The starting design is a nanobody that sits against a DUF995 domain-containing protein from Rhodocyclales, using CDR2, the adjoining framework and CDR3. The target sequence may represent a single domain.

Target: MRKIIWLLLPAVASFAAVADEAGTRLSGEELKALVTGATVTHVSRSSGSLRRWKNEPDGNFMATSDNKKFGSAMGTQSGTSPGTWSISDEGKFCVRIDWKRVEEKWCAYIVRAADGGYYLNSVEPGREIEFSK

Starting design: EVQLQASGGGFVQPGGSLRLSCAASGSTLSNYNVGWFRQAPGKEREFVSAISSDDGGTSYYADSVKGRFTISRDNSKNTVYLQMNSLRAEDTATYYCAPVLIYGNSFVPLYWGQGTQVTVSS

Predicted complex (target, then binder):
């Protein structure tokens, strides 16, 4: 009877582990292993642009963007924009990109879906992000 | 339909700080991308900063304000904030908030509300 109180602690841990039933949030250590040196491919949900960069180990990158919705030429655009990546104290993947005339900034948890895909914050259409090495 | 009201403007010395508020009524602000724009006398209205409607919120900053201004969203208060630090005389303008469409790095305001005056002078 008194050892049943001990079982409540595992149940509380189970609640923490089921923060998103569609996938599992990466820890800061898992995230660092995934993103360091990785090529990132991401379609921004807010802007609709396709972005690609390589996370250099020093925290820097050069990003390309395809802005097809704004009359960009089909395929690859010439030129790149500098950016930085980091992992926050909360274990989020953080990005700053210095586009021409505007700086973009975001931080997001990386969630691994059951099929092995990665998502920003939660497993939802439009939040996909790819990491390749 | 969302109704946005900008507030928090005032008179401040160079190097000072102000926080502007963009409060929403009539709808939930979490469904909208929100942008800040400003217009100085004799100039066209220009983009300052934007925050996307996504849960994490992507922030965007014009080059003239990056590193000095911070946009944030508090969905529990149905409000977007613009924290303006290290203010300069060139930041003097009427500031407007608006719901925006975001296309690449372009920000298209859907409509305008009343602005709030920011004056930076010694």
């Amino acid at each position: 009877m008194r050892k049943i109180i001990w079982l409540l602690l595992p149940a509380v841990a189970s609640f923490a582990a089921v923060a998103d039933e569609a996938g599992t949030r990466l820890s800061g250590e898992e995230l660092k292993a995934l993103v360091t040196g990785a090529t990132v491919t991401h379609v921004s949900r807010s802007s609709g642009s396709l972005r690609r960069w390589k996370n250099e180990p020093d925290g820097n990158f050069m990003a390309t963007s395809d802005n097809k919705k704004f009359g960009s030429a089909m395929g690859t655009q010439s030129g790149t924009s500098p950016g930085t990546w980091s992992i926050s104290d909360e274990g989020k993947f953080c990005v700053r990109i210095d586009w021409k005339r505007v700086e973009e900034k975001w931080c997001a948890y990386i969630v691994r879906a059951a099929d092995g895909g990665y998502y920003l914050n939660s497993v939802e259409p439009g939040r996909e992000i790819e990491f390749s090495k | 339909e969302v109704q946005l009201q900008a507030s928090g403007g005032g008179f401040v010395q160079p190097g000072g700080s102000l926080r502007l508020s963009c409060a929403a009524s009539g709808s939930t602000l979490s469904n909208y991308n929100v942008g800040w724009f400003r217009q100085a006398p004799g100039k066209e209205r220009e983009f300052v900063s934007a925050i996307s409607s996504d849960d994490g919120g992507t922030s965007y900053y014009a080059d003239s304000v990056k590193g000095r201004f911070t946009i944030s969203r508090d969905n529990s208060k149905n409000t977007v904030y613009l924290q303006m630090n290290s203010l300069r005389a060139e930041d003097t303008a009427t500031y407007y908030c608006a719901p925006v469409l975001i296309y690449g790095n372009s920000f298209v305001p859907l409509y305008w509300g009343q602005g709030t005056q920011v004056t930076v002078s010694s």

All structures and effects on binding are computational predictions, not measurements. Residues are numbered sequentially along each chain, without an antibody scheme.

Binder Ser59, Tyr61 and Asp63 form backbone hydrogen bonds with target Lys105, Glu103 and Arg101, respectively. Binder Asp54, Asp55 and Lys66 form salt bridges with target Arg45, Arg127 and Asp98, while CDR3 covers target Ser46, Ser47, Phe70, Trp99 and Val102. Each candidate carries substitutions in the binder and is compared with the reference, the best design up to that point.

## Candidate 1

D54E, Y103E and F107Y together are predicted to impair binding severely. They lengthen the acid paired with target Arg45, replace the ring on target Phe70 with a charge, and add a hydroxyl near target Val102. No reliable pose emerges, so the new contacts are unknown.

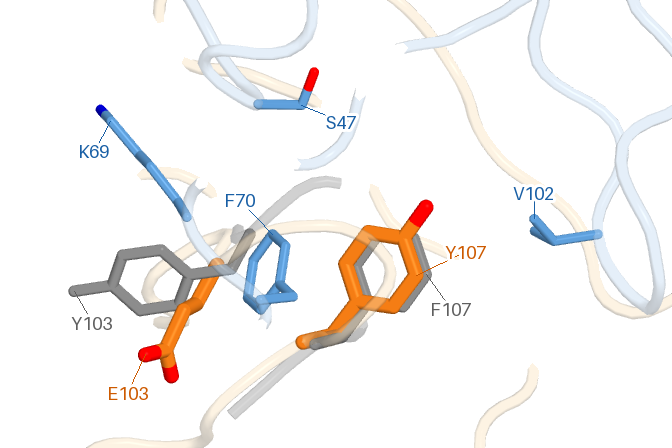
Y103E and F107Y overlaid on the reference pose near target Phe70 and Val102, with old side chains gray, new ones orange and target residues blue. Throughout, dashed lines are the polar contacts of just the one model drawn; the text follows the consensus of the predictions, so the two can differ.

## Candidate 2

With D55H, T58W and S106V, predicted affinity decreases sharply. Histidine lacks the negative charge that pairs with target Arg127, and tryptophan adds considerable bulk against target Glu104 and Trp106. Binder Ser106 only grazes target Phe70. The binding mode becomes uncertain, and no single cause is isolated.

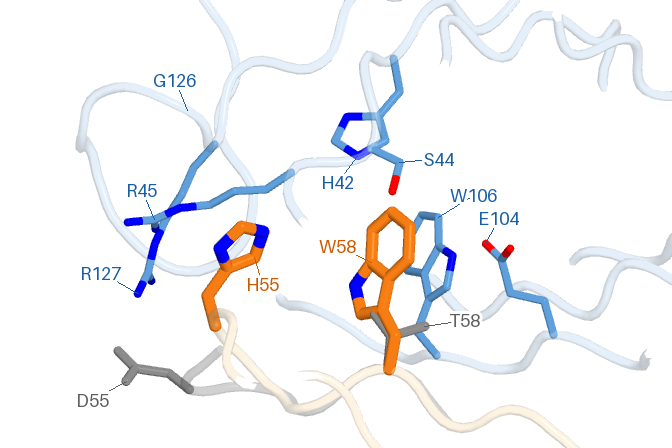
T58W and D55H near target Glu104, Trp106 and Arg127.

## Candidate 3

D55E, G104T and F107M are predicted to be highly damaging in combination. The charge facing target Arg127 survives, but a branched residue replaces the glycine whose backbone bonds to target Ser47, and a flexible chain replaces the ring on target Val102. Without a dependable pose, their effects remain unresolved.

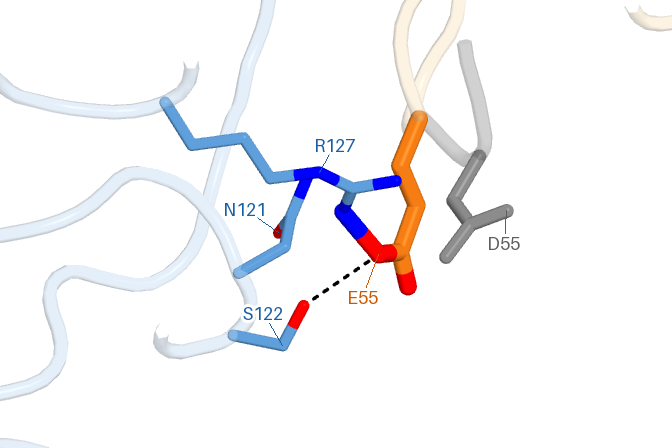
D55E near target Asn121, Ser122 and Arg127.

## Candidate 4

G57S alone is far inferior by the score. Binder Gly57 makes only glancing contact with target Lys105 and Trp106, which does not explain the loss of a defined pose. CDR2 may need glycine's backbone freedom here, or may lack room for a side chain.

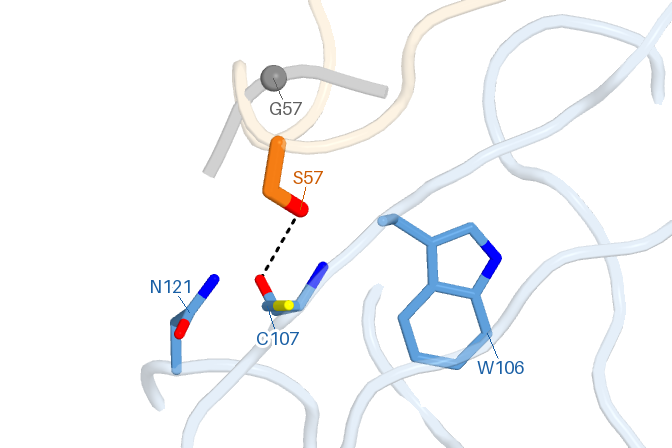
G57S near target Trp106, Cys107 and Asn121.

## Candidate 5

Combining D54N, G57D and S59G greatly decreases predicted affinity. The set neutralizes the partner of target Arg45 and makes the backbone bonded to target Lys105 more flexible, and the pose is unreliable. Given candidate 4, replacing binder Gly57 might be sufficient cause.

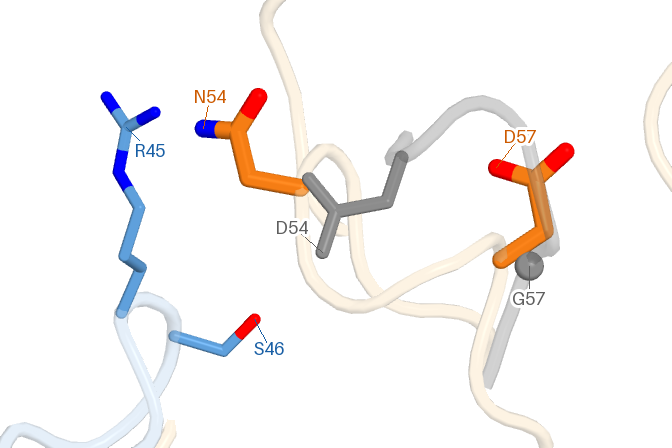
D54N and G57D with target Arg45 and Ser46.

## Candidate 6

T58A is predicted to improve binding, and this candidate becomes the reference. Binder Thr58 rests against target Glu104 and Trp106, whereas alanine retains only the Trp106 contact, which does not itself explain the gain. The loop may settle differently, since binder Asp54 now also hydrogen-bonds to target Ser46, and binder Asp55 engages target His42 and Ser44 instead of Arg127.

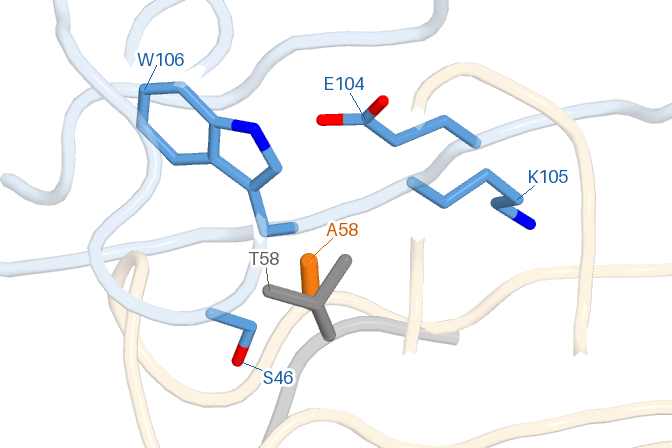
T58A beside target Glu104, Lys105 and Trp106.

## Candidate 7

S53T, A58R and Y103D are together predicted to be severely damaging. They add a methyl group near target Arg45 and Ser46, put a long cation where alanine meets target Trp106, and remove the ring now lying on target Lys69. Aspartate could in principle pair with that lysine, but no credible pose supports this.

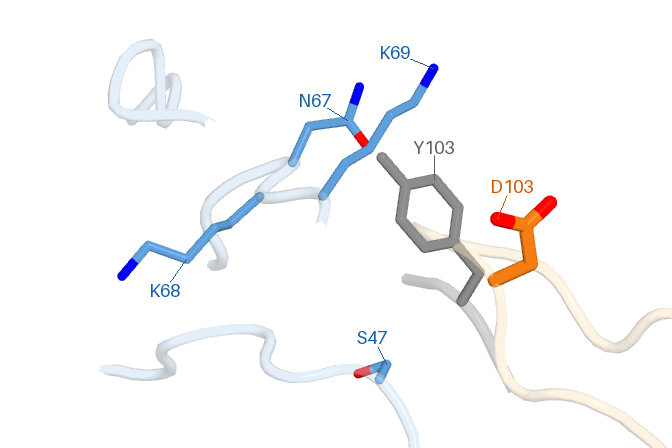
Y103D overlaid on the reference pose near target Asn67 and Lys69.

## Candidate 8

D54S decreases predicted affinity. Serine preserves the hydrogen bonds to the backbone and side chain of target Ser46 and still touches target Arg45, but the salt bridge disappears. The negative charge therefore appears to contribute something that hydrogen bonding alone does not, and binder Asp54 is kept.

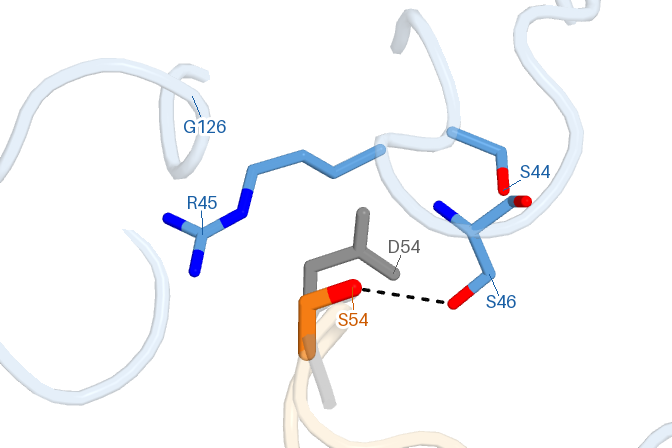
D54S beside target Arg45 and Ser46.

## Candidate 9

The candidate bearing S53P, D55Y and A58F is far inferior by the score. Proline constrains the CDR2 backbone, tyrosine replaces the aspartate bonded to target Ser44, and phenylalanine enlarges the side chain on target Trp106. The modelled placement is too uncertain to show which change matters.

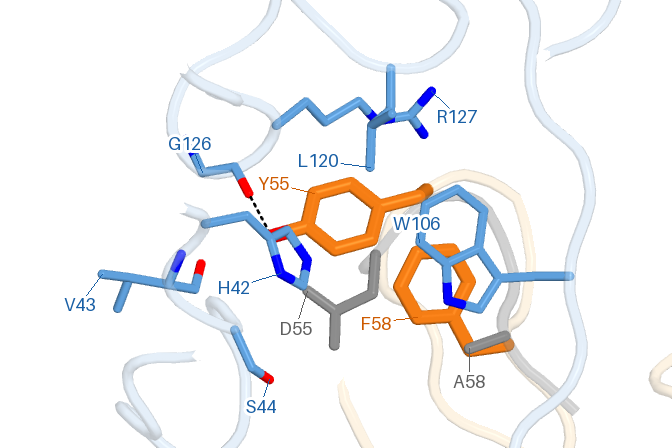
D55Y and A58F near target His42, Ser44 and Trp106.

## Candidate 10

D55P, A58T and N105L are jointly predicted to impair binding strongly. Proline removes the side chain bonded to target Ser44, threonine reverses the earlier favorable substitution, and leucine replaces an amide on target Trp99 and Val102. Distortion of CDR2 by proline is plausible, although there is no trustworthy pose to confirm it.

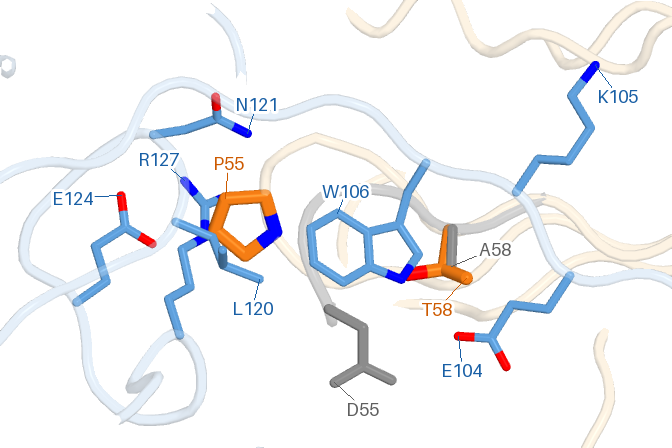
D55P and A58T overlaid on the reference pose near target Trp106 and Arg127.

## Candidate 11

With N33L, D54R and F107Y, predicted affinity decreases steeply. Binder Asn33 only skims target Ser46, and binder Phe107 lies on target Val102. The charge reversal opposite target Arg45 is a likely contributor, since it could turn attraction into repulsion, but the new contacts cannot be assigned.

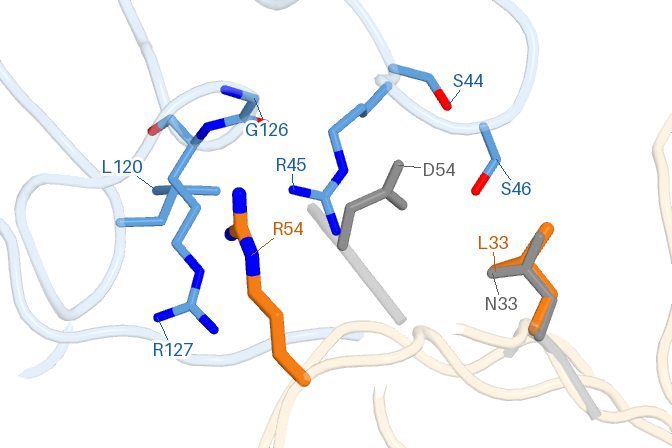
D54R and N33L overlaid on the reference pose near target Arg45 and Ser46.

## Candidate 12

S53K, S59N and G104R are predicted to be very damaging as a set. Asparagine alters the residue whose backbone pairs with target Lys105, while the other substitutions introduce positive charges near target Arg45 and Arg51. Repulsion or crowding may explain why the binder finds no convincing placement.

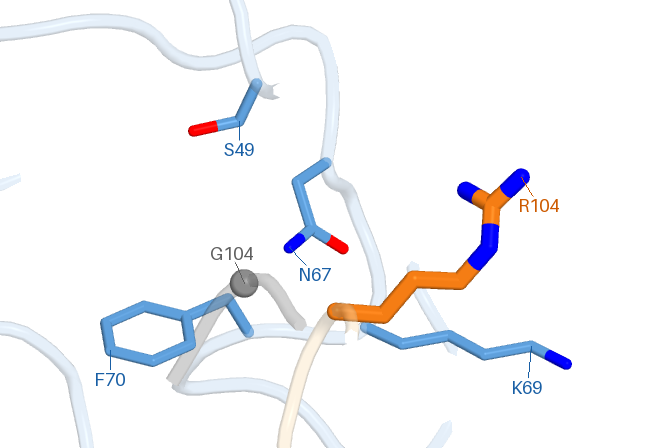
G104R near target Asn67, Lys69 and Phe70.

## Candidate 13

S53G, D54F and D55S yield a candidate that is much inferior by the score. CDR2 loses both acids that engage the polar patch at target Ser44, Arg45 and Ser46, and phenylalanine can supply neither a salt bridge nor comparable hydrogen bonds. This loss probably contributes, though the resulting pose is undetermined.

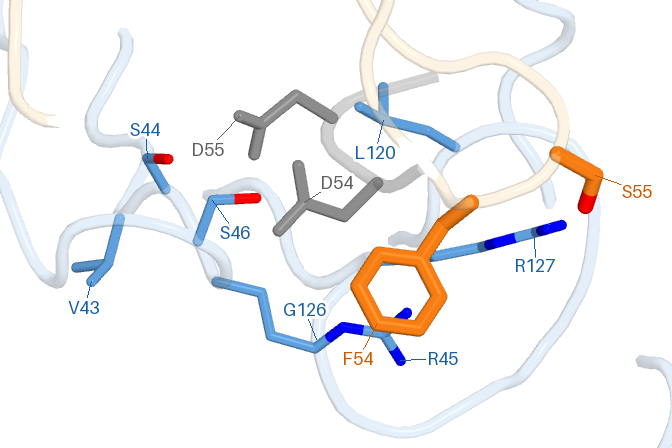
D54F and D55S overlaid on the reference pose near target Ser44, Arg45 and Ser46.

## Candidate 14

A58T, I102Q and N105L are together predicted to be advantageous, and all three enter the reference. Binder Leu105 occupies the asparagine's place on target Trp99 and Val102, a nonpolar surface that probably suits leucine better. Binder Gln102 presses against target Ser46, which isoleucine only brushes, and Thr58 regains target Glu104.

Elsewhere, binder Tyr60 gains a hydrogen bond to target Ser46 and Tyr61 gains packing against target Glu103, while binder Asp54 and Phe107 lose their packing against target Arg45 and Val102. Candidate 10 shares A58T and N105L, so the contrast points to harm from D55P, benefit from I102Q, or both.

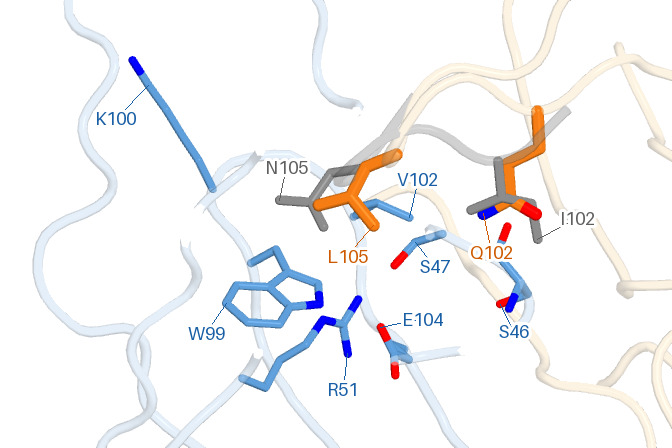
N105L and I102Q beside target Ser46, Trp99 and Val102.

## Candidate 15

D54T, G57N and G104L are predicted to impair binding greatly. All three positions touch the target only lightly in the reference, so direct contacts say little about why the pose becomes uncertain. The result does fit the earlier signs that CDR2 favors Asp54 and Gly57.

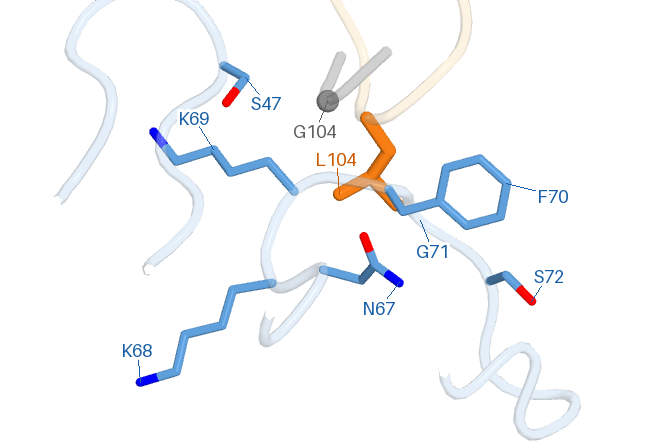
G104L overlaid on the reference pose near target Ser47 and Phe70.

## Candidate 16

With G56V, T58Y and Y103R, predicted affinity increases, and the set is carried forward. Binder Gly56 has no consistent target contact, whereas valine reaches a hydrophobic patch of target Trp106, Ala108 and Leu120. Binder Tyr58 gives up target Glu104 but keeps Trp106, extends to Ser44 and Ser46, and hydrogen-bonds to His42. Binder Arg103, like the tyrosine before it, scarcely meets target Phe70.

Binder Asp54 also recovers its salt bridge to target Arg45, and binder Ser59 and Gln102 gain hydrogen bonds to the target's Lys105 backbone and Ser46, although binder Tyr61 loses its packing against target Glu103. The contacts suggest that the CDR2 pair drives the gain, but neither substitution is tested alone.

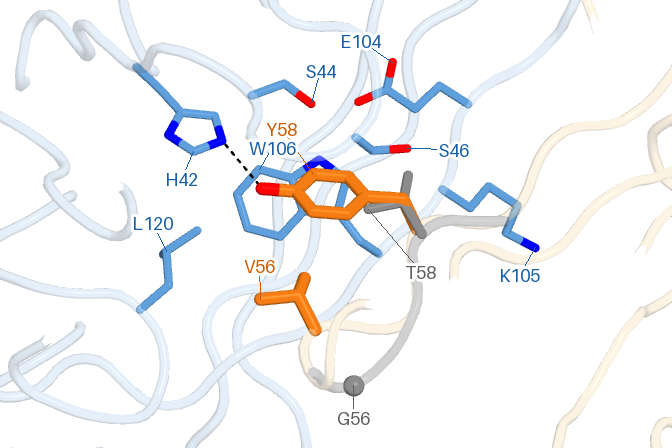
T58Y and G56V beside target His42, Trp106 and Leu120.

## Candidate 17

G104L is predicted to be tolerated, with essentially no change in binding, and the reference keeps glycine. Glycine lightly touches target Ser47 and Phe70, and leucine is similarly peripheral at Ser47 and Asn67. Binder Tyr61 regains packing against target Glu103 without net benefit. This suggests that the CDR2 substitutions account for the decline in candidate 15, although the backgrounds differ.

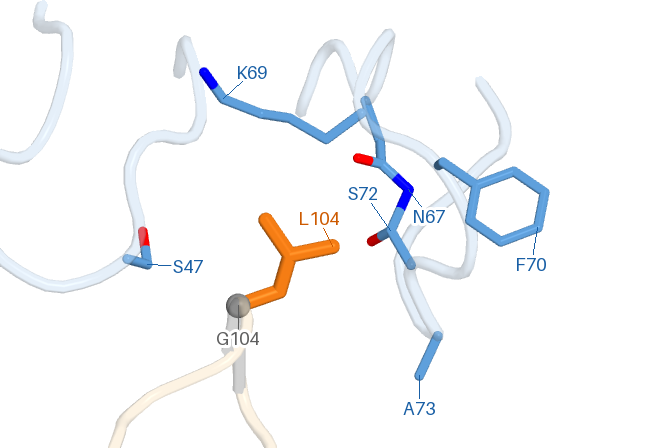
G104L near target Ser47, Asn67 and Phe70.

## Resulting design and target preferences

Candidate 16 is the best design overall. It is far superior to the start by the score and has a confidently predicted interface. Its net substitutions are G56V, T58Y, I102Q, Y103R and N105L.

Final design: EVQLQASGGGFVQPGGSLRLSCAASGSTLSNYNVGWFRQAPGKEREFVSAISSDDVGYSYYADSVKGRFTISRDNSKNTVYLQMNSLRAEDTATYYCAPVLQRGLSFVPLYWGQGTQVTVSS

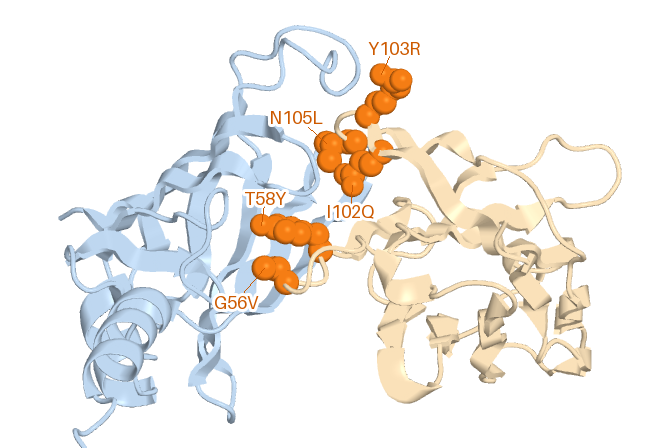
The final complex, with the target pale blue, the binder pale orange and side chains that differ from the start as orange spheres.

The predictions favor a binder that keeps the backbone pairing of Ser59 and Tyr61 with target Lys105 and Glu103, supported by binder Tyr60 on target Val102 and Glu104. Complementary charges surround this core: binder Asp54 with target Arg45, Asp55 with Arg127, and Lys66 with Asp98. Of these pairs, only the first is tested in isolation.

They also favor aliphatic side chains at binder position 56, against target Trp106, Ala108 and Leu120, and at 105, against target Trp99 and Val102. Tyrosine at binder position 58 combines packing with a hydrogen bond to target His42, and glutamine at 102 offers a polar partner for target Ser46. These preferences rest on combined substitutions, while binder positions 103 and 104 appear peripheral in the final design.

The predictions argue most directly against replacing binder Gly57 or removing the charge of Asp54. More tentatively, they disfavor proline at binder positions 53 and 55, and positive charges facing target Arg45.